# A nanobody against the helical face of CbpM

An arginine projects from a helix of the chaperone modulator CbpM, from Bacteroidota, and two loops of the starting nanobody close around it. We follow that nanobody through a series of substitutions, each step made on the running best. Every structure and outcome here is computed, and none has been checked by experiment.

Target sequence: MNQDELVALKILCTHYEVDMSFFSRLHELDLIEIYTEKQVDYVHRDKVGDIERMIRLHMELDINHEGIDTIFNLLDKIDRLESEVTSMRNKLRRYEEDL

Starting nanobody: DVQLVESGGGLVQAGGSLRVSCAASGRGISKYDLGWFRQAPGKEREFVAAITPLLGDTYYADSVKGRFTISRDSAKNTVYLQMNSLKPEDTAVYYCAAGLNLLGIRYEDFLYGSYWGQGTQVTVSS

Folding the sequences together gives this model.
Amino acid sequence: MNQDELVALKILCTHYEVDMSFFSRLHELDLIEIYTEKQVDYVHRDKVGDIERMIRLHMELDINHEGIDTIFNLLDKIDRLESEVTSMRNKLRRYEEDL
Amino acid sequence: DVQLVESGGGLVQAGGSLRVSCAASGRGISKYDLGWFRQAPGKEREFVAAITPLLGDTYYADSVKGRFTISRDSAKNTVYLQMNSLKPEDTAVYYCAAGLNLLGIRYEDFLYGSYWGQGTQVTVSS
């Protein structure tokens, strides 16, 4: 419960001026994991960066939860493709350094 | 409107240290990522370091990891860049930036609502 890796959702709500319901909807879409201990809701610290981006997409661009889901799925596909390109370039470097 | 004022630039010998500062102010500044970019003559502006608004997580370009430290004083809304073990290739104009990073620091082309200071010159002599 008092682990360095958990952040109370109320802190995010206060800092960014968003309702708890925003996070409940993200959780329903499996975009975030919420942990409840003694009736306090938490997220992992390492996920706060992604959550901040979801908040910004909502607050700054008026993108709804389904739109945020779509964006994060596309970002995940981009990350996978970039990893594949890096792997292929690494394999090709073996031949290019044959001089 | 967000306003950013850099200070602390100067001339320093290779291997030396320098600290640059950025006073940040404006509506909603507490919600912004704060950071540093730099631009050498004839080169494109490049990311140096950033610090997140709530948790204060830090991110660094590979070229400066282990040598530079970004920090902030939340009470003063001031961000600092401590630059140690300076090299001639660190010579550049250093810009303070405030941005709403929508897609990740790695995608600096997607920083929306960015504000920039006027820059401060850092020159590292060999």
């Amino acid at each position: 419960m008092n682990q360095d890796e958990l952040v109370a959702l109320k802190i995010l709500c206060t800092h960014y001026e968003v309702d708890m319901s925003f996070f409940s909807r993200l959780h329903e879409l499996d975009l975030i994991e919420i942990y409840t201990e003694k009736q306090v809701d938490y997220v992992h610290r390492d996920k706060v960066g992604d959550i901040e981006r979801m908040i910004r997409l909502h607050m700054e661009l008026d993108i709804n939860h389904e739109g945020i889901d779509t964006i994060f799925n596309l970002l995940d596909k981009i990350d996978r493709l970039e990893s594949e390109v890096t792997s292929m370039r690494n394999k090709l470097r073996r031949y290019e350094e044959d001089l | 409107d967000v306003q950013l004022v850099e200070s602390g630039g100067g001339l320093v010998q290779a291997g030396g240290s320098l600290r640059v500062s950025c006073a940040a102010s404006g509506r909603g500044i507490s919600k912004y990522d704060l950071g540093w970019f730099r631009q050498a003559p004839g080169k494109e502006r490049e990311f140096v370091a950033a610090i997140t608004p709530l948790l204060g997580d830090t991110y660094y370009a590979d070229s400066v990891k282990g040598r530079f430290t970004i920090s902030r004083d939340s009470a003063k809304n001031t961000v600092y860049l401590q630059m140690n073990s300076l090299k001639p290739e660190d010579t550049a104009v250093y810009y303070c930036a405030a941005g709403l990073n929508l897609l990740g620091i790695r995608y600096e082309d997607f920083l929306y609502g960015s504000y920039w200071g006027q820059g401060t010159q850092v020159t590292v002599s060999s």

Numbering runs sequentially along each chain, without an antibody scheme. The arginine is target R56. In the binder's CDR1, D33 forms a salt bridge with it and K31 makes a backbone hydrogen bond, while in CDR3, L100 and L102 lie against it and N101 adds another backbone bond. CDR2 covers a neighbouring patch: binder L54 rests on target I11, L12, H15 and Y16, binder L55 rests on target V7, R45 and V48, and binder D57 pairs with that same R45.

## Step 1: G28N

Set against the starting design, G28N is predicted to roughly match it. Neither glycine nor asparagine holds a target contact at this CDR1 position, which may explain the indifference. In CDR2, P53 and the L54 backbone pick up target E52, while L54 leaves target Y16. The starting design stays.

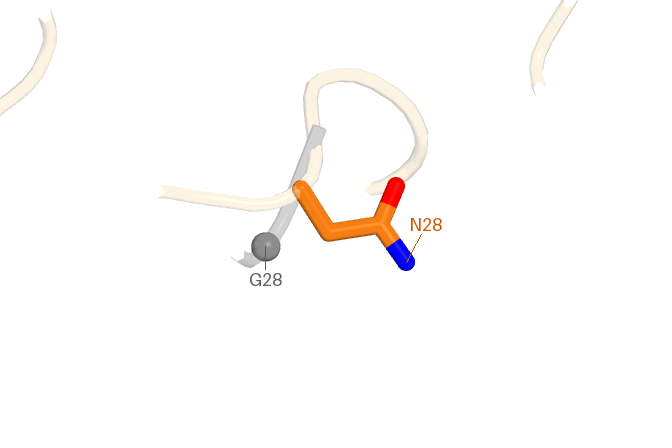
G28N, with the old residue gray and the new one orange; target residues, blue in these close-ups, are too distant to appear. These views use one predicted model apiece and draw its polar contacts as dashes; the description keeps to bonds found in a majority of the models.

## Step 2: G99F

With G99F, predicted binding improves, and the variant becomes the running best. Like the glycine, this CDR3 phenylalanine has no lasting contact with the target. The gains lie further along the loop, where R106 forms a salt bridge with target D79 and Y112 settles on target E60. Replacing a flexible glycine with a bulky ring plausibly steadies CDR3 in a useful shape.

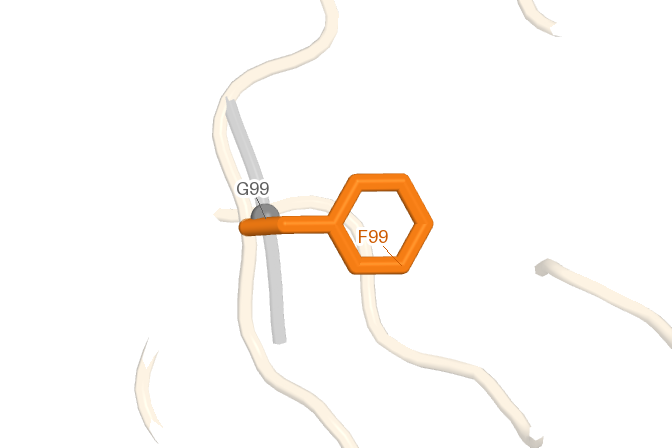
G99F, with no target residue near enough to draw.

## Step 3: L55K and Y112E

In terms of modelled binding, L55K with Y112E is a large step backward. Binder L55 had covered target V7, R45 and V48, and binder Y112 had lain on target E60 and L61. The variant cannot be placed reliably, so there are no new contacts to read. Each substitution would bring like charges together, lysine by R45 and glutamate by E60, and either could be responsible.

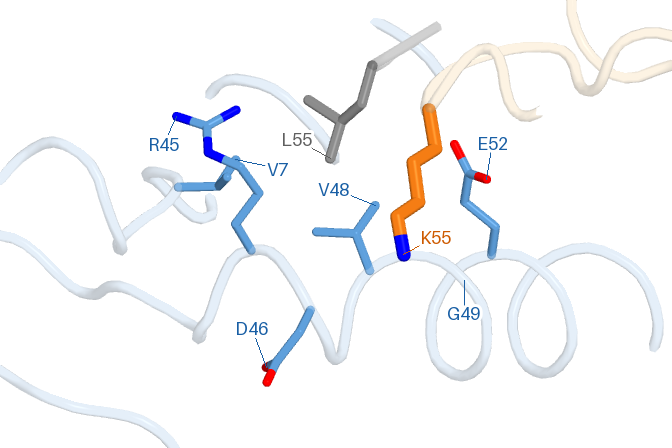
L55K among target V7, R45, D46, V48, G49 and E52.

## Step 4: N101L and Y107H

Following N101L and Y107H, the complex shows greatly impaired binding in the prediction. Binder N101 only grazed target R53 and R56; the leucine settles on R53, but its neighbour L102 comes off target R56, L57 and L61. The histidine loses the tyrosine's contact with target L75, and binder D33 ends up near the like charge of target E52. This looks like a displaced CDR3, though neither substitution can be blamed alone.

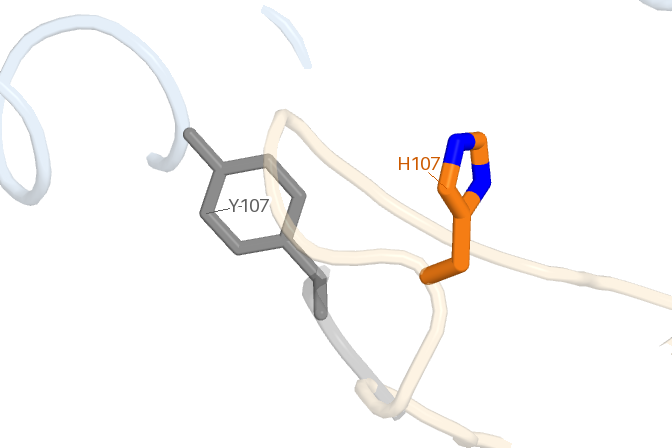
Y107H, with the old binder superposed on the new pose and no target residue in range.

## Step 5: G28N and D109R

For G28N with D109R, the computed verdict is better, and both are carried forward alongside F99. Neither position holds the target before or after, so the contacts do not explain the gain. The earlier neutral result for G28N points toward D109R, perhaps through a CDR3 charge better suited to target acids such as D79 and E82, but D109R is never tested alone.

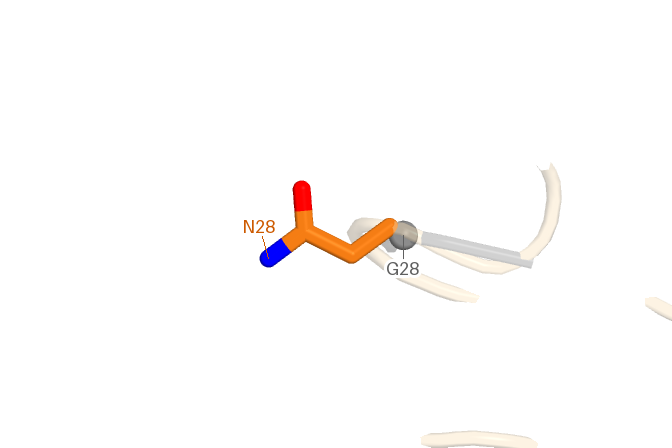
G28N, with no target residue close enough to show.

## Step 6: R106S and Y112L

Between the running best and the variant with R106S and Y112L, the better predicted binder is the running best. There, binder R106 now pairs with target E82, a salt bridge that serine cannot make. Leucine at 112 still reaches target E60 and L61, but binder Y107 leaves target L75. A looser hold around L75 and E82 is a reasonable explanation, although losing the ring at 112 may also cost something.

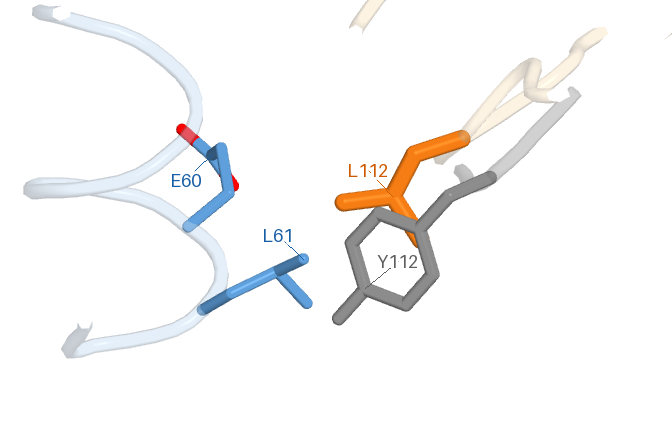
Y112L beside target E60 and L61.

## Step 7: Y107W

Y107W is predicted to underperform the running best. The binder's tyrosine lies on target L75 and I78, a nonpolar patch of helix, whereas the tryptophan finds no stable partner. Binder N101 gains a backbone bond to target R56, and binder L55 loses target V7. The larger ring probably cannot sit where the tyrosine does, so its extra surface goes unused.

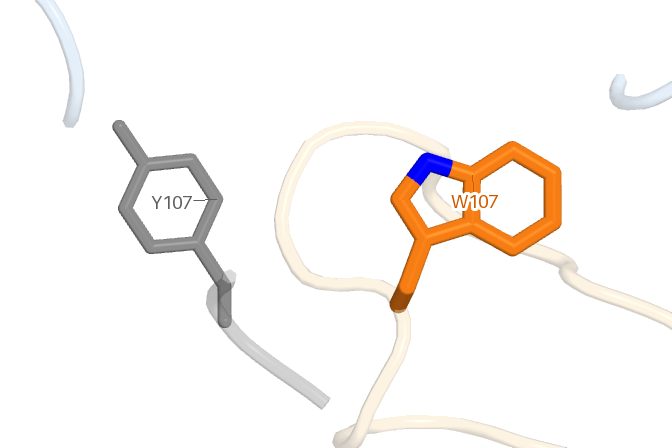
Y107W, with the old binder overlaid on the new pose and no target residue near enough to draw.

## Step 8: F99S

With F99S, predicted binding suffers badly. In the running best, F99 just brushes target R56; serine makes no steady contact, and binder Y112 lets go of target E60. That same contact appeared when the phenylalanine came in, which supports the idea that the ring works indirectly, by organising CDR3.

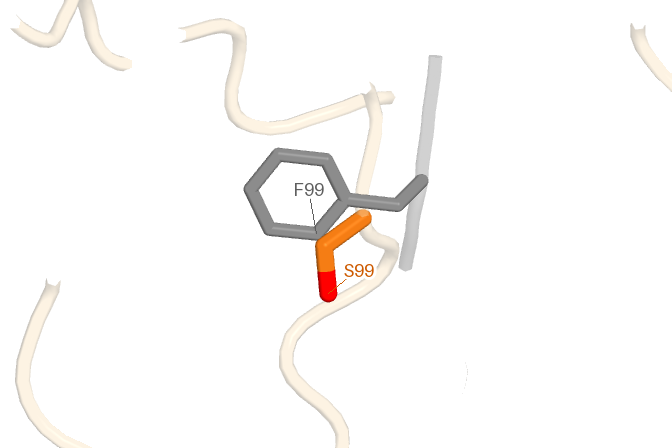
F99S, with no target residue within drawing distance.

## Step 9: D33N and L103A

For modelled binding, D33N with L103A is a major setback, and no dependable pose emerges. Asparagine keeps the shape of binder D33 but removes the charge that paired with target R56. Alanine cuts back binder L103, which lightly met target R53, I71 and L75. The salt bridge is the obvious suspect, but this step cannot separate the two.

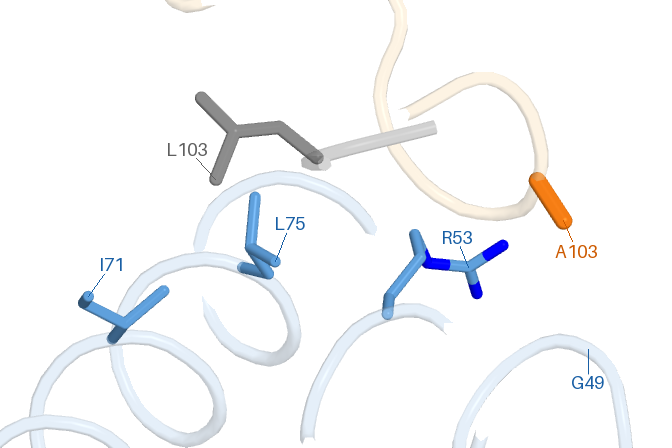
L103A, with the variant laid onto the earlier design's pose, near target G49, R53, I71 and L75.

## Step 10: L54F and L100Y

After L54F and L100Y, the complex shows weaker computed binding. Phenylalanine at 54 keeps target I11, L12 and H15 and adds V7 and Y16. Tyrosine at 100 stays on target R56 and E60 and hydrogen bonds to the latter. Other hydrogen bonds appear too, yet binder L55 loses target V7 and binder Y107 loses target L75. The bigger rings may win local contacts at the expense of the overall fit.

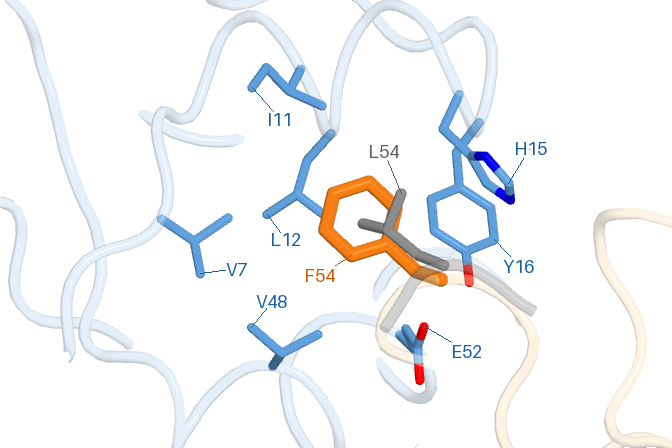
L54F against target V7, I11, L12, H15, Y16, V48 and E52.

## Step 11: L100I and Y112L

The prediction for L100I with Y112L is far worse. Isoleucine at 100 keeps the leucine's partners, target R56 and E60, while leucine at 112 keeps target L61 but loses E60. That is little visible change for so large a drop. Both binder positions meet E60, so reshaping them together may spoil a shared fit.

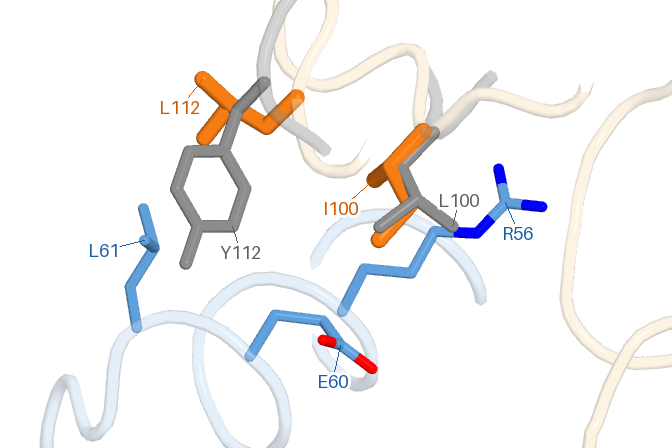
L100I and Y112L around target R56, E60 and L61.

## Step 12: P53L and L100F

Of the running best and the variant with P53L and L100F, the running best is expected to bind far better. Binder P53 skimmed target H15, Y16, E52 and R56, and the leucine holds none of them. Phenylalanine at 100 remains on target R56 and E60. Proline's rigid backbone may help shape CDR2, or the ring may fit poorly at 100; the contacts do not decide it.

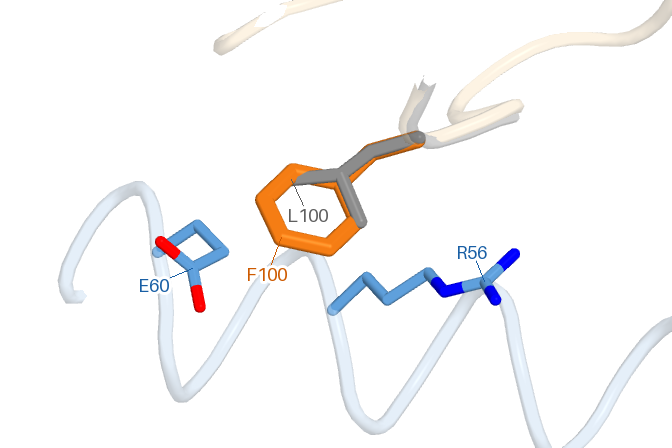
L100F next to target R56 and E60.

## Step 13: L103I

L103I falls far short of the running best in predicted binding. The leucine lightly touched target R53, I71 and L75, while the isoleucine only grazes D50 and R53. Binder L102 trades target R56 for R53, binder R106 loses its bridge to target E82, and binder L55 slips off target V7. Moving the side-chain branch next to the backbone seems enough to reset the loop.

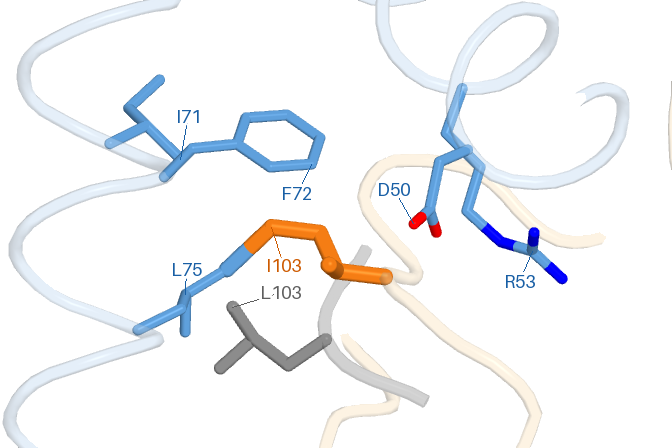
L103I, with the old binder placed on the new pose, near target D50, R53, I71, F72 and L75.

## Step 14: F99D

With F99D, modelled binding suffers. Where the phenylalanine brushed target R56, the aspartate makes a backbone hydrogen bond to it, and binder R27 and Y32 engage target E60. In exchange, binder K31 and L100 lose their hold on R56, and binder L55 loses target V7. The new polar contacts may explain why the fall is smaller than with serine, but they apparently cannot replace the ring.

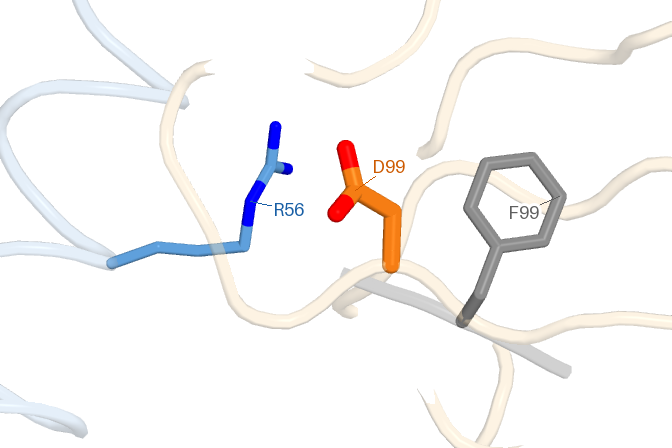
F99D beside target R56.

## Step 15: N101S

In predicted binding, N101S is a step backward from the running best. The asparagine only skirts target R53 and R56, while serine gives a backbone hydrogen bond to R56 with nothing lost elsewhere. The contacts do not account for the decline; the asparagine may have a role within the binder's own loop.

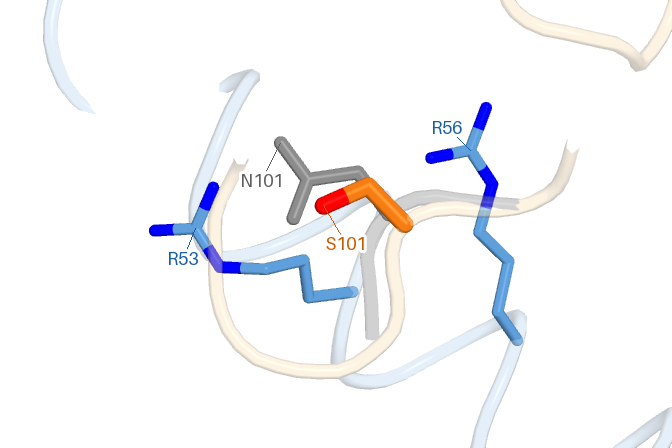
N101S near target R53 and R56.

## Step 16: L55D and L102I

Following L55D and L102I, computed binding is severely impaired, and the binder has no convincing placement. Binder L55 had rested on target V7, R45 and V48, and binder L102 on target R56, L57 and L61. Aspartate might seem a partner for R45, but burying a charge against two valines is costly, and binder D57 already serves that arginine. Isoleucine's branching could equally disturb CDR3.

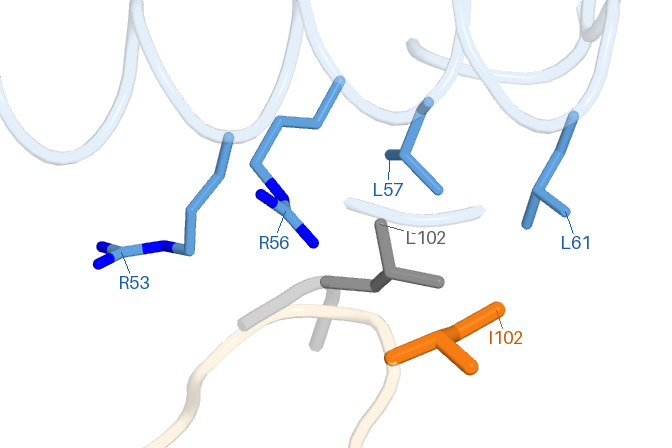
L102I among target R53, R56, L57 and L61.

## Step 17: L103M

For L103M, the predicted result is worse. Methionine makes a firmer contact with target L75, where the leucine only brushed R53, I71 and L75, and nothing else changes. The contacts leave the loss unexplained. A flexible chain may support the loop less well than leucine, while disturbing it less than isoleucine.

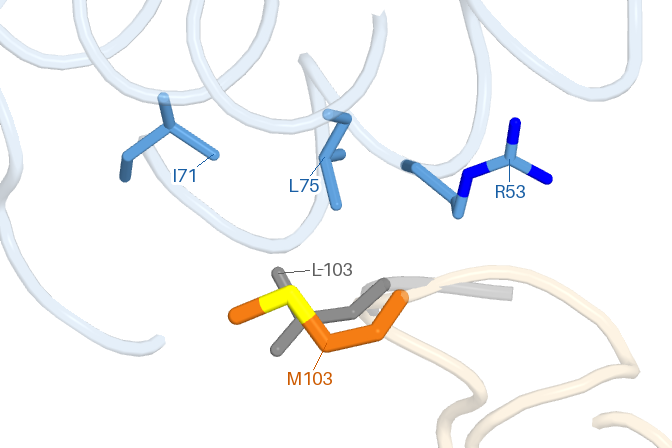
L103M facing target R53, I71 and L75.

## Step 18: L55Y and Y107H

Between the running best and the variant with L55Y and Y107H, the prediction favors the running best. Tyrosine at 55 keeps target V7, R45 and V48, though its neighbour L54 loses target L12. Histidine at 107 again finds no partner, giving up target L75 and I78, while binder L103 moves onto L75. The smaller, more polar ring probably suits that patch poorly, but crowding in CDR2 could contribute.

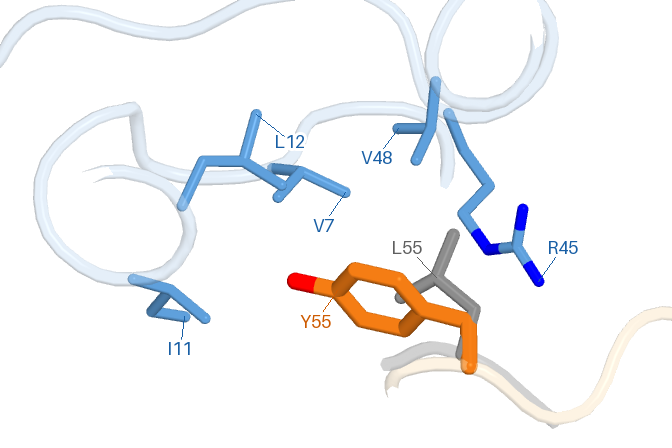
L55Y against target V7, I11, L12, R45 and V48.

## The resulting design

The best design overall comes from step 5 and carries G28N, G99F and D109R. It is predicted to bind far better than the start, with moderate confidence in the modelled interface. None of the three substituted residues makes a firm target contact.

Final sequence: DVQLVESGGGLVQAGGSLRVSCAASGRNISKYDLGWFRQAPGKEREFVAAITPLLGDTYYADSVKGRFTISRDSAKNTVYLQMNSLKPEDTAVYYCAAFLNLLGIRYERFLYGSYWGQGTQVTVSS

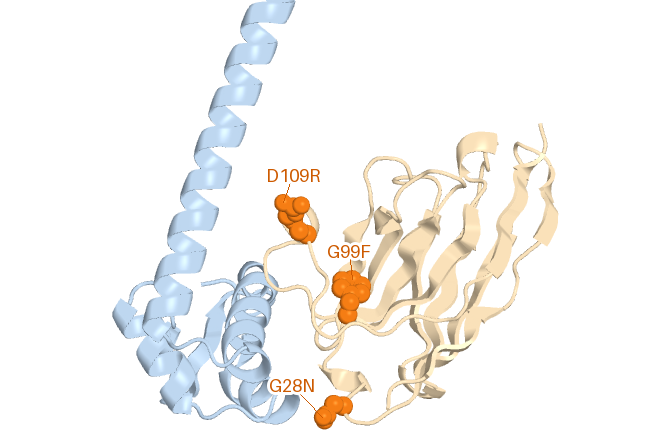
The whole final complex, with the target pale blue, the binder pale orange and the side chains of G28N, G99F and D109R as orange spheres.

## What this target wants from a binder

The predictions favor a binder that surrounds target R56, with an acid at 33, a backbone bond from 31, and leucines at 100 and 102 that extend to target E60, L57 and L61. Binder L54 and L55 cover the largely nonpolar patch around target V7, I11, L12 and V48. Tyrosines suit 107, on target L75 and I78, and 112, on target E60 and L61. Binder K31, D57 and R106 supply opposite charges to target E17, R45 and E82, respectively. Several of these preferences rest only on paired substitutions or on the modelled contacts.

Single substitutions show that residues with little direct contact matter too: the predictions prefer phenylalanine at 99, asparagine at 101 and leucine at 103, probably for the shape of CDR3. They disfavor small polar residues at 99 and tryptophan at 107, as well as the combinations that put charges at 55 or 112 or larger rings in place of the interface leucines. On this surface, an added contact is a poor guide to predicted binding unless the rest of the fit holds.